Tuning an antibody against a protein from a bacterial pilus gene cluster

The starting design is an antibody Fv whose heavy chain lies mainly across the target's strands, while its light chain meets a helix and nearby loops. The target is a bacterial protein encoded in hypervariable junctions of pilus gene clusters. Nothing here is measured experimentally; all structures and binding effects are computational predictions.

Target sequence: MKDVMIYKEYIGSVHYNTEDEIFYGKIEGINDSISYEGSSVSELKSAFEEAVEDYLELCNLNGKEPEKMYKGSFNVRITPELHKQAAQRALIAGKSLNQYVEEAIEKYSAKEQK

Starting design: VH: EVQLQQSGAELVRPGALVKLSCKASGFKIRYADIHWVKQRPEQGLELIGWIFPAFGEIIYDPKFQDKASITADTSSNTAYLQLSSLTSEDTAVYYCARQKRPSLVYWGQGTTLTVSS VL: DIKMTQSPSSMSASLGESVTITCKASRDIGGRLSWYQQKPWKSPKTLIYYSLRLADGVPSRFSGSGSGQDYSLTISSLESDDTATYYCLQSFGDLFTFGSGTKLELK

In silico complex, binder last:
Amino acid sequence: MKDVMIYKEYIGSVHYNTEDEIFYGKIEGINDSISYEGSSVSELKSAFEEAVEDYLELCNLNGKEPEKMYKGSFNVRITPELHKQAAQRALIAGKSLNQYVEEAIEKYSAKEQK
Amino acid sequence: EVQLQQSGAELVRPGALVKLSCKASGFKIRYADIHWVKQRPEQGLELIGWIFPAFGEIIYDPKFQDKASITADTSSNTAYLQLSSLTSEDTAVYYCARQKRPSLVYWGQGTTLTVSS
Amino acid sequence: DIKMTQSPSSMSASLGESVTITCKASRDIGGRLSWYQQKPWKSPKTLIYYSLRLADGVPSRFSGSGSGQDYSLTISSLESDDTATYYCLQSFGDLFTFGSGTKLELK
């Protein structure tokens, strides 16, 4: 598991440079290049949170939805047998394959939280 | 104060190689996106590419992929643009600029490169 | 690759007038557009970012507008010091693209 920071559903990376004695990172999963740095953990965390707030504010001023890393669409590769099972079970249940997969992810994710 | 100080004018022959420098003060280039921009005489601005040293990220516009090499030396706080196989089309002013989200905010003074036969 | 179409390529105007320069992107860039002023033999200077935000120290007679693919820079109450070439820049994604520039001359 990599060390990350999370703020308002944005993920920020955490790195440390021993030569400069500086923590640094960037916001992951958006097209804009937004980095931050700090000489302490608290400075780094504040810089990350400020970068997210600045990004959200500028998007709002432009009347634009903030970019989200997770748009609800992604590609996966699974075994042909699992693909067949999912497609057949979705059809029998009167659901699209997308609906079936979404429910499966939801149920698995809820189980992991507990 | 933030400054980008570029190397002096260069006069070179076709086919040569040149390395232009961009020294930063007031910030560490390791944690910044440094862009290189070309401007031919009486022409517009075009991006060559950029480097973010802390993440080892270097991006080139495809038009410059085989022409340009962007590097940085974080110990001297200096970014470099190397141009190879020079032709008259490479005669231009070259700028370095620091990105400050979401725009290019701090610009160097420019380096004039003249390629003459 | 996002193409920027900037117009006009040049214009003349009188002191005190207002002018508008436009840039059209080949796709929706979500307001990731900046405006620059460049005088002869000088580096570009940032005027506007995020399509409408004024950079520090830039007079309020400069203003930006637009969204999606269509953006404008308006310069009101023109002064002689406004003689320059103006560029837009889209900053969507990894590779930024400049407009072709607009040369403004005052009569």

Numbering runs sequentially along each chain, rather than by an antibody scheme. Heavy-chain K28, R30 and Y31 gather around target D20, heavy-chain F52 and F55 rest on the strands, and heavy-chain R101 pairs with target D54. Light-chain R32 pairs with target D32, and light-chain Y50 touches target L58. Each step modifies the baseline, the best design so far.

Step 1 makes heavy-chain E57->L with light-chain D28->G and Y50->Q, which on this prediction would make binding much weaker. E57 forms a salt bridge with target K26, Y50 covers target L58, and D28 only grazes target K64. The variant cannot be placed reliably. Losing a charge pair and an aromatic surface could both hurt, but their effects cannot be separated.

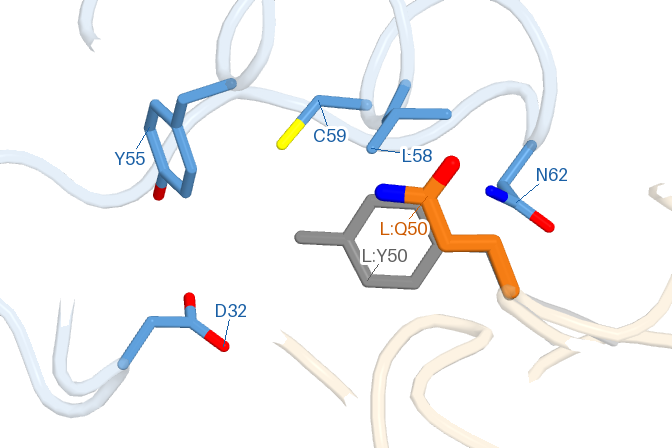
Light-chain Y50->Q near target Y55, L58 and N62, with the variant laid onto the earlier pose (old side chain gray, new orange, target blue). Dashes in these pictures mark polar contacts in a single prediction; some don't hold up in repeat predictions, and the text doesn't count them.

Step 2 is light-chain S91->N, and the predicted hold on the target is looser. This CDR-L3 serine barely reaches target D32, and the variant's position is uncertain. So faint a contact does not explain the loss.

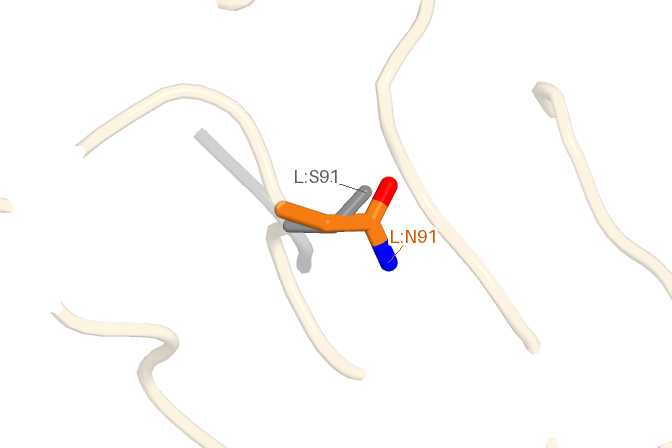
Light-chain S91->N, with no target residue close enough to be drawn.

Step 3 combines heavy-chain Y31->H and F55->L with light-chain R32->S, yielding a binder predicted to grip much less firmly than the baseline. Y31 hydrogen-bonds to target D20 and lies against I22 and Y24, F55 spreads over target H15 and Y24 through K26, and R32 bridges to target D32. No dependable pose emerges, perhaps because smaller side chains weaken several anchors at once.

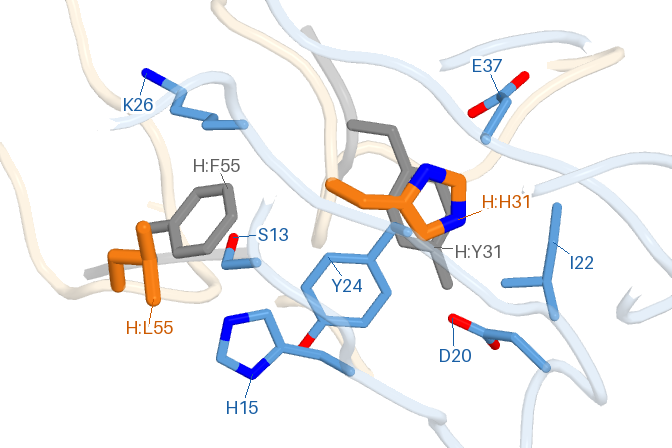
Heavy-chain Y31->H and F55->L beside target H15, D20, I22, Y24 and K26.

Step 4 swaps in heavy-chain F52->M and F55->Y with light-chain S91->L, and predicted binding ends up about the same. M52 only brushes target S35, where phenylalanine sat snugly. Y55 gives up target H15 but keeps Y24 and K26 and hydrogen-bonds to the G25 backbone. L91 makes no lasting contact. Small gains and losses may cancel, and the baseline stays.

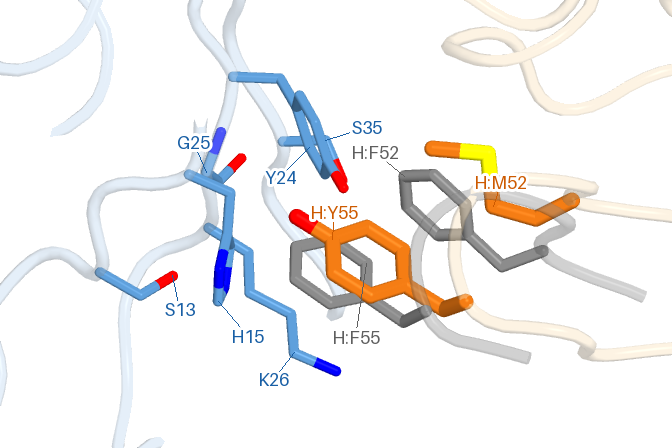
Heavy-chain F55->Y and F52->M beside target H15, Y24, G25, K26 and S35.

Step 5 makes light-chain G30->D, S51->N and R53->A, which on this prediction would make binding stronger. G30 hardly meets target K64, whereas D30 forms a salt bridge with it. N51 preserves the hydrogen bond to target N62, and position 53 remains peripheral. Nearby, light-chain R32 gains a salt bridge to target E67 and light-chain L52 settles against target L61. Better charge pairing is a plausible cause, though no substitution is isolated. All three enter the baseline.

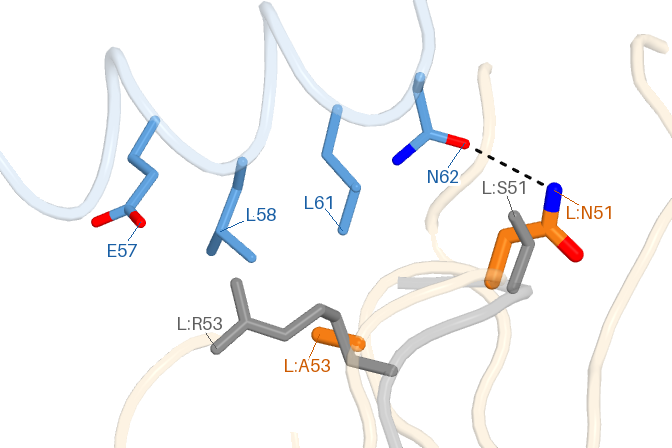
Light-chain R53->A and S51->N beside target E57, L58, L61 and N62.

Step 6 brings heavy-chain F52->L and F55->G with light-chain L52->Y, and the predicted hold is far looser. In the baseline, the phenylalanines cover the target's strands around K26, and the leucine fits against target L61 and N62. The variant has no trustworthy placement. Glycine strips away a broad contact surface and tyrosine may crowd the helix, but neither can be singled out.

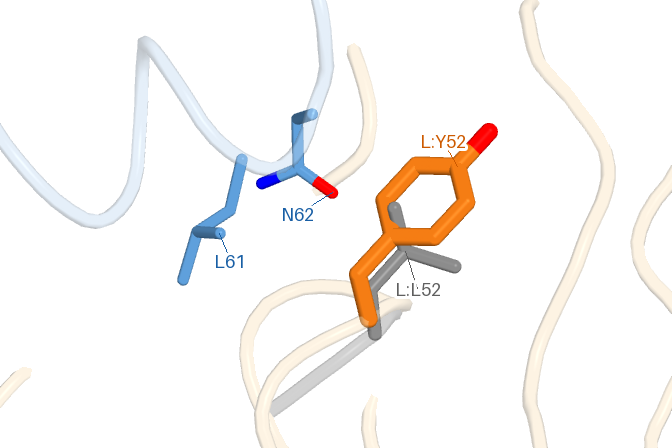
Light-chain L52->Y beside target L61 and N62.

Step 7, heavy-chain Y31->R, yields a binder predicted to grip much less firmly. The tyrosine nestles among target N17, D20, I22 and Y24 while hydrogen-bonding to D20; with arginine, the pose is unresolved. A positive charge might seem suited to the aspartate, but a flexible side chain probably cannot replace the flat ring.

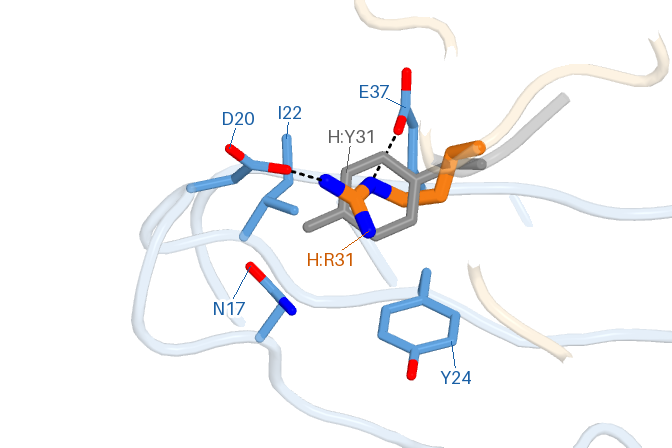
Heavy-chain Y31->R among target N17, D20, I22, Y24 and E37.

Step 8 swaps in light-chain R32->L, N51->F and F92->H, and the design ends up a much weaker binder in the prediction. R32 bridges to target D32 and E67, N51 hydrogen-bonds to target N62, and F92 contacts target N31. The new complex cannot be modelled with confidence. Putting hydrophobic side chains opposite polar partners is a likely cost, though the blame cannot be divided.

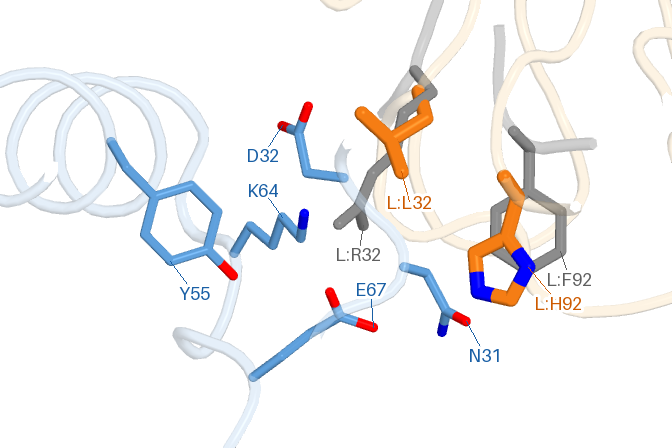
Light-chain R32->L and F92->H near target N31, D32, K64 and E67.

Step 9 makes heavy-chain R30->N, Y31->W and P102->K, which on this prediction would make binding much weaker. Asparagine cannot reproduce the salt bridges from R30 to target E19 and D20, and tryptophan lacks the hydroxyl of Y31. P102 only skims target D32 and L58. With no reliable pose, the new contacts are unknown.

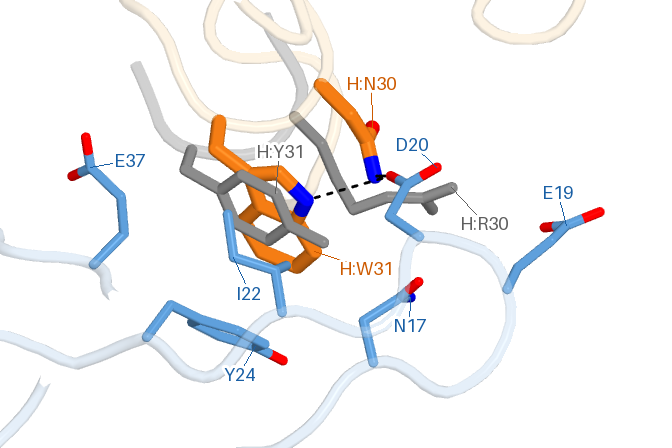
Heavy-chain Y31->W and R30->N near target N17, E19, D20, I22 and Y24.

Step 10 is light-chain L52->S, and the predicted hold is looser. Leucine lies against target L61 and N62, while serine offers only a hydrogen bond to N62. Elsewhere, heavy-chain Y31 loses target N17, and light-chain F92 loses its backbone hydrogen bond to target N31. An exposed hydrogen bond competes with water and apparently does not repay the lost hydrophobic contact.

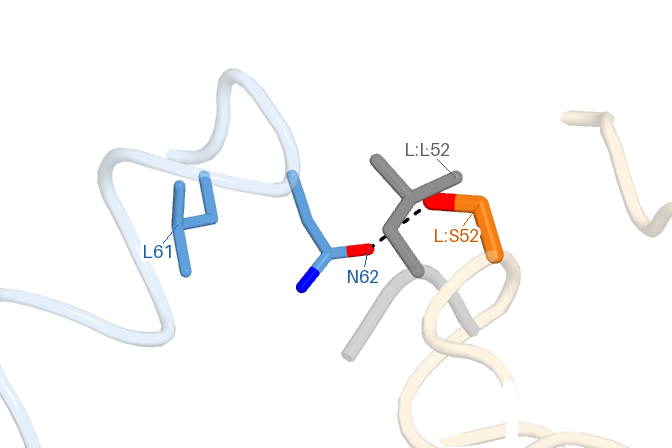
Light-chain L52->S beside target L61 and N62.

Step 11 combines heavy-chain F52->Q with light-chain Y50->N and F92->S, yielding a binder predicted to grip less firmly. Q52 loses target K26 and scarcely reaches S35, N50 keeps target L58 but loses N62, and S92 lets go of target N31. Neighboring light-chain contacts with the helix also lapse, although heavy-chain R101 gains target I34 and A51. Trading rings for smaller polar groups seems to thin the interface.

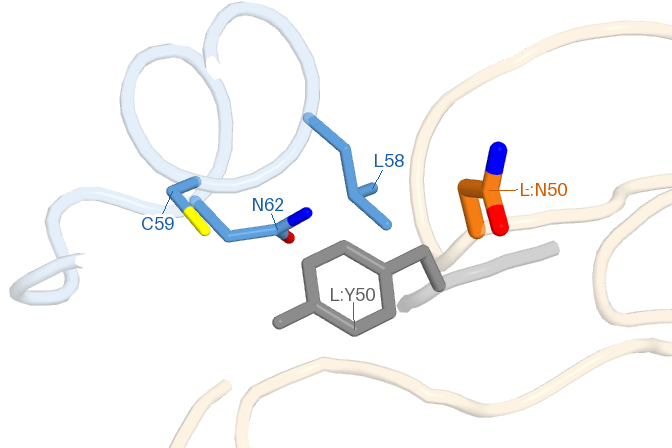
Light-chain Y50->N beside target L58, C59 and N62.

Step 12 swaps in heavy-chain Y31->W alone, and predicted binding ends up much weaker. The tyrosine's fit around target D20, I22 and Y24 gives way to an uncertain pose. This substitution could therefore account for step 9 by itself. Since histidine and arginine variants also fare poorly, the site appears to need tyrosine's particular shape and hydroxyl.

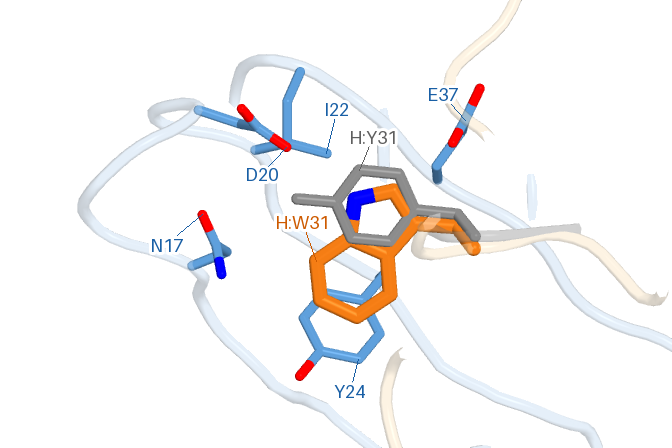
Heavy-chain Y31->W, laid onto the earlier pose, among target N17, D20, I22 and Y24.

Step 13 makes heavy-chain P102->F, which on this prediction would make binding stronger. Where the CDR-H3 proline barely reaches the target, phenylalanine presses against target D32, I34, Y55 and L58. Heavy-chain R101 adds a hydrogen bond to the target S35 backbone, although light-chain F92 loses target N31. The ring probably fills a largely hydrophobic gap between loop and helix, which the lysine of step 9 would suit less well. F102 joins the baseline.

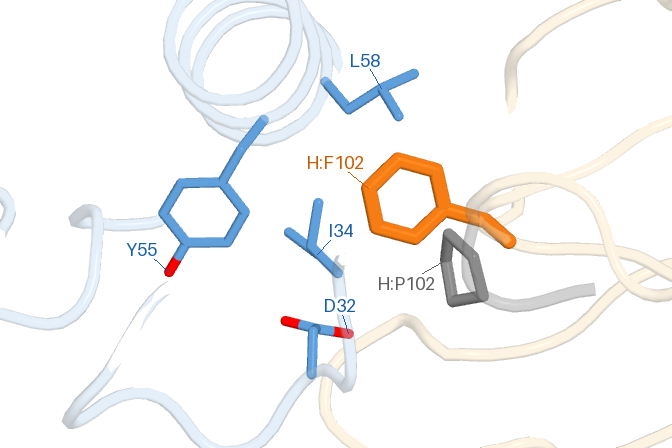
Heavy-chain P102->F against target D32, I34, Y55 and L58.

Step 14 is light-chain G31->F, and the predicted hold is tighter. Glycine has no steady partner, whereas phenylalanine lies against target N62 and K64. Light-chain R32 and F92 gain contact with target N31, while light-chain D30 loses a backbone hydrogen bond to target K64. The ring likely covers unused surface, since even lysine offers a hydrocarbon stem to lean on. F31 is carried forward.

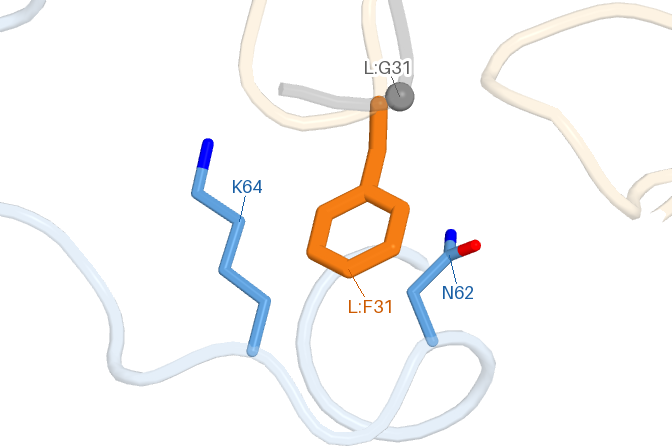
Light-chain G31->F against target N62 and K64.

Step 15, light-chain N51->W, yields a binder predicted to grip much less firmly. Tryptophan touches target N62 and K64 but forfeits the hydrogen bond to N62. Light-chain D30, F31 and R32 lose close contact with target K64, N62 and N31, respectively. The bulky ring seems to displace its neighbors, consistent with the poor result of the phenylalanine variant in step 8.

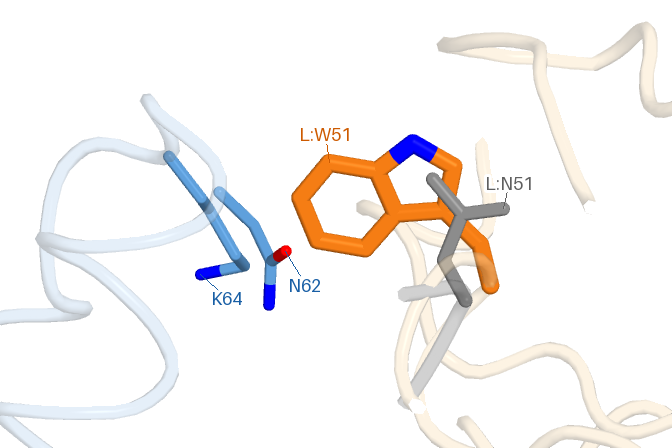
Light-chain N51->W beside target N62 and K64.

The best design is the baseline from step 14, carrying heavy-chain P102->F and light-chain G30->D, G31->F, S51->N and R53->A. It is predicted to bind far more strongly than the start, with a confidently modelled interface.

Final design: VH: EVQLQQSGAELVRPGALVKLSCKASGFKIRYADIHWVKQRPEQGLELIGWIFPAFGEIIYDPKFQDKASITADTSSNTAYLQLSSLTSEDTAVYYCARQKRFSLVYWGQGTTLTVSS VL: DIKMTQSPSSMSASLGESVTITCKASRDIDFRLSWYQQKPWKSPKTLIYYNLALADGVPSRFSGSGSGQDYSLTISSLESDDTATYYCLQSFGDLFTFGSGTKLELK

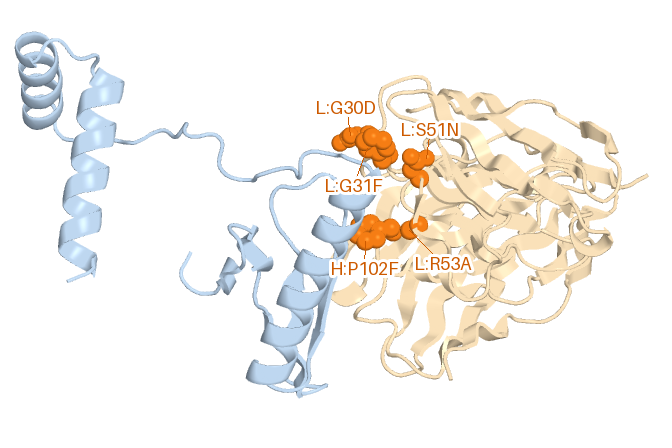
The whole final complex, with the target pale blue, the binder pale orange and side chains that differ from the start as orange spheres.

Against this target, the predictions favor tyrosine at heavy-chain 31, phenylalanine at heavy-chain 102 and light-chain 31, and leucine at light-chain 52, each supported by a single substitution. Light-chain 51 appears to need a small polar partner for target N62. Grouped changes suggest, less firmly, keeping rings at heavy-chain 55 and light-chain 50. The modelled interface also uses complementary charges: heavy-chain K28 and R30 at the target's E19–D20 loop, heavy-chain E57 at target K26, heavy-chain R101 at target D54, light-chain D30 at target K64, and light-chain R32 at target D32 and E67.

The predictions argue against replacing heavy-chain Y31, putting bulk at light-chain 51, placing asparagine at light-chain 91, or trading hydrophobic contacts for small polar groups. They favor adding rings where a small residue leaves target surface uncovered, while preserving the hydrogen bonds and salt bridges around it.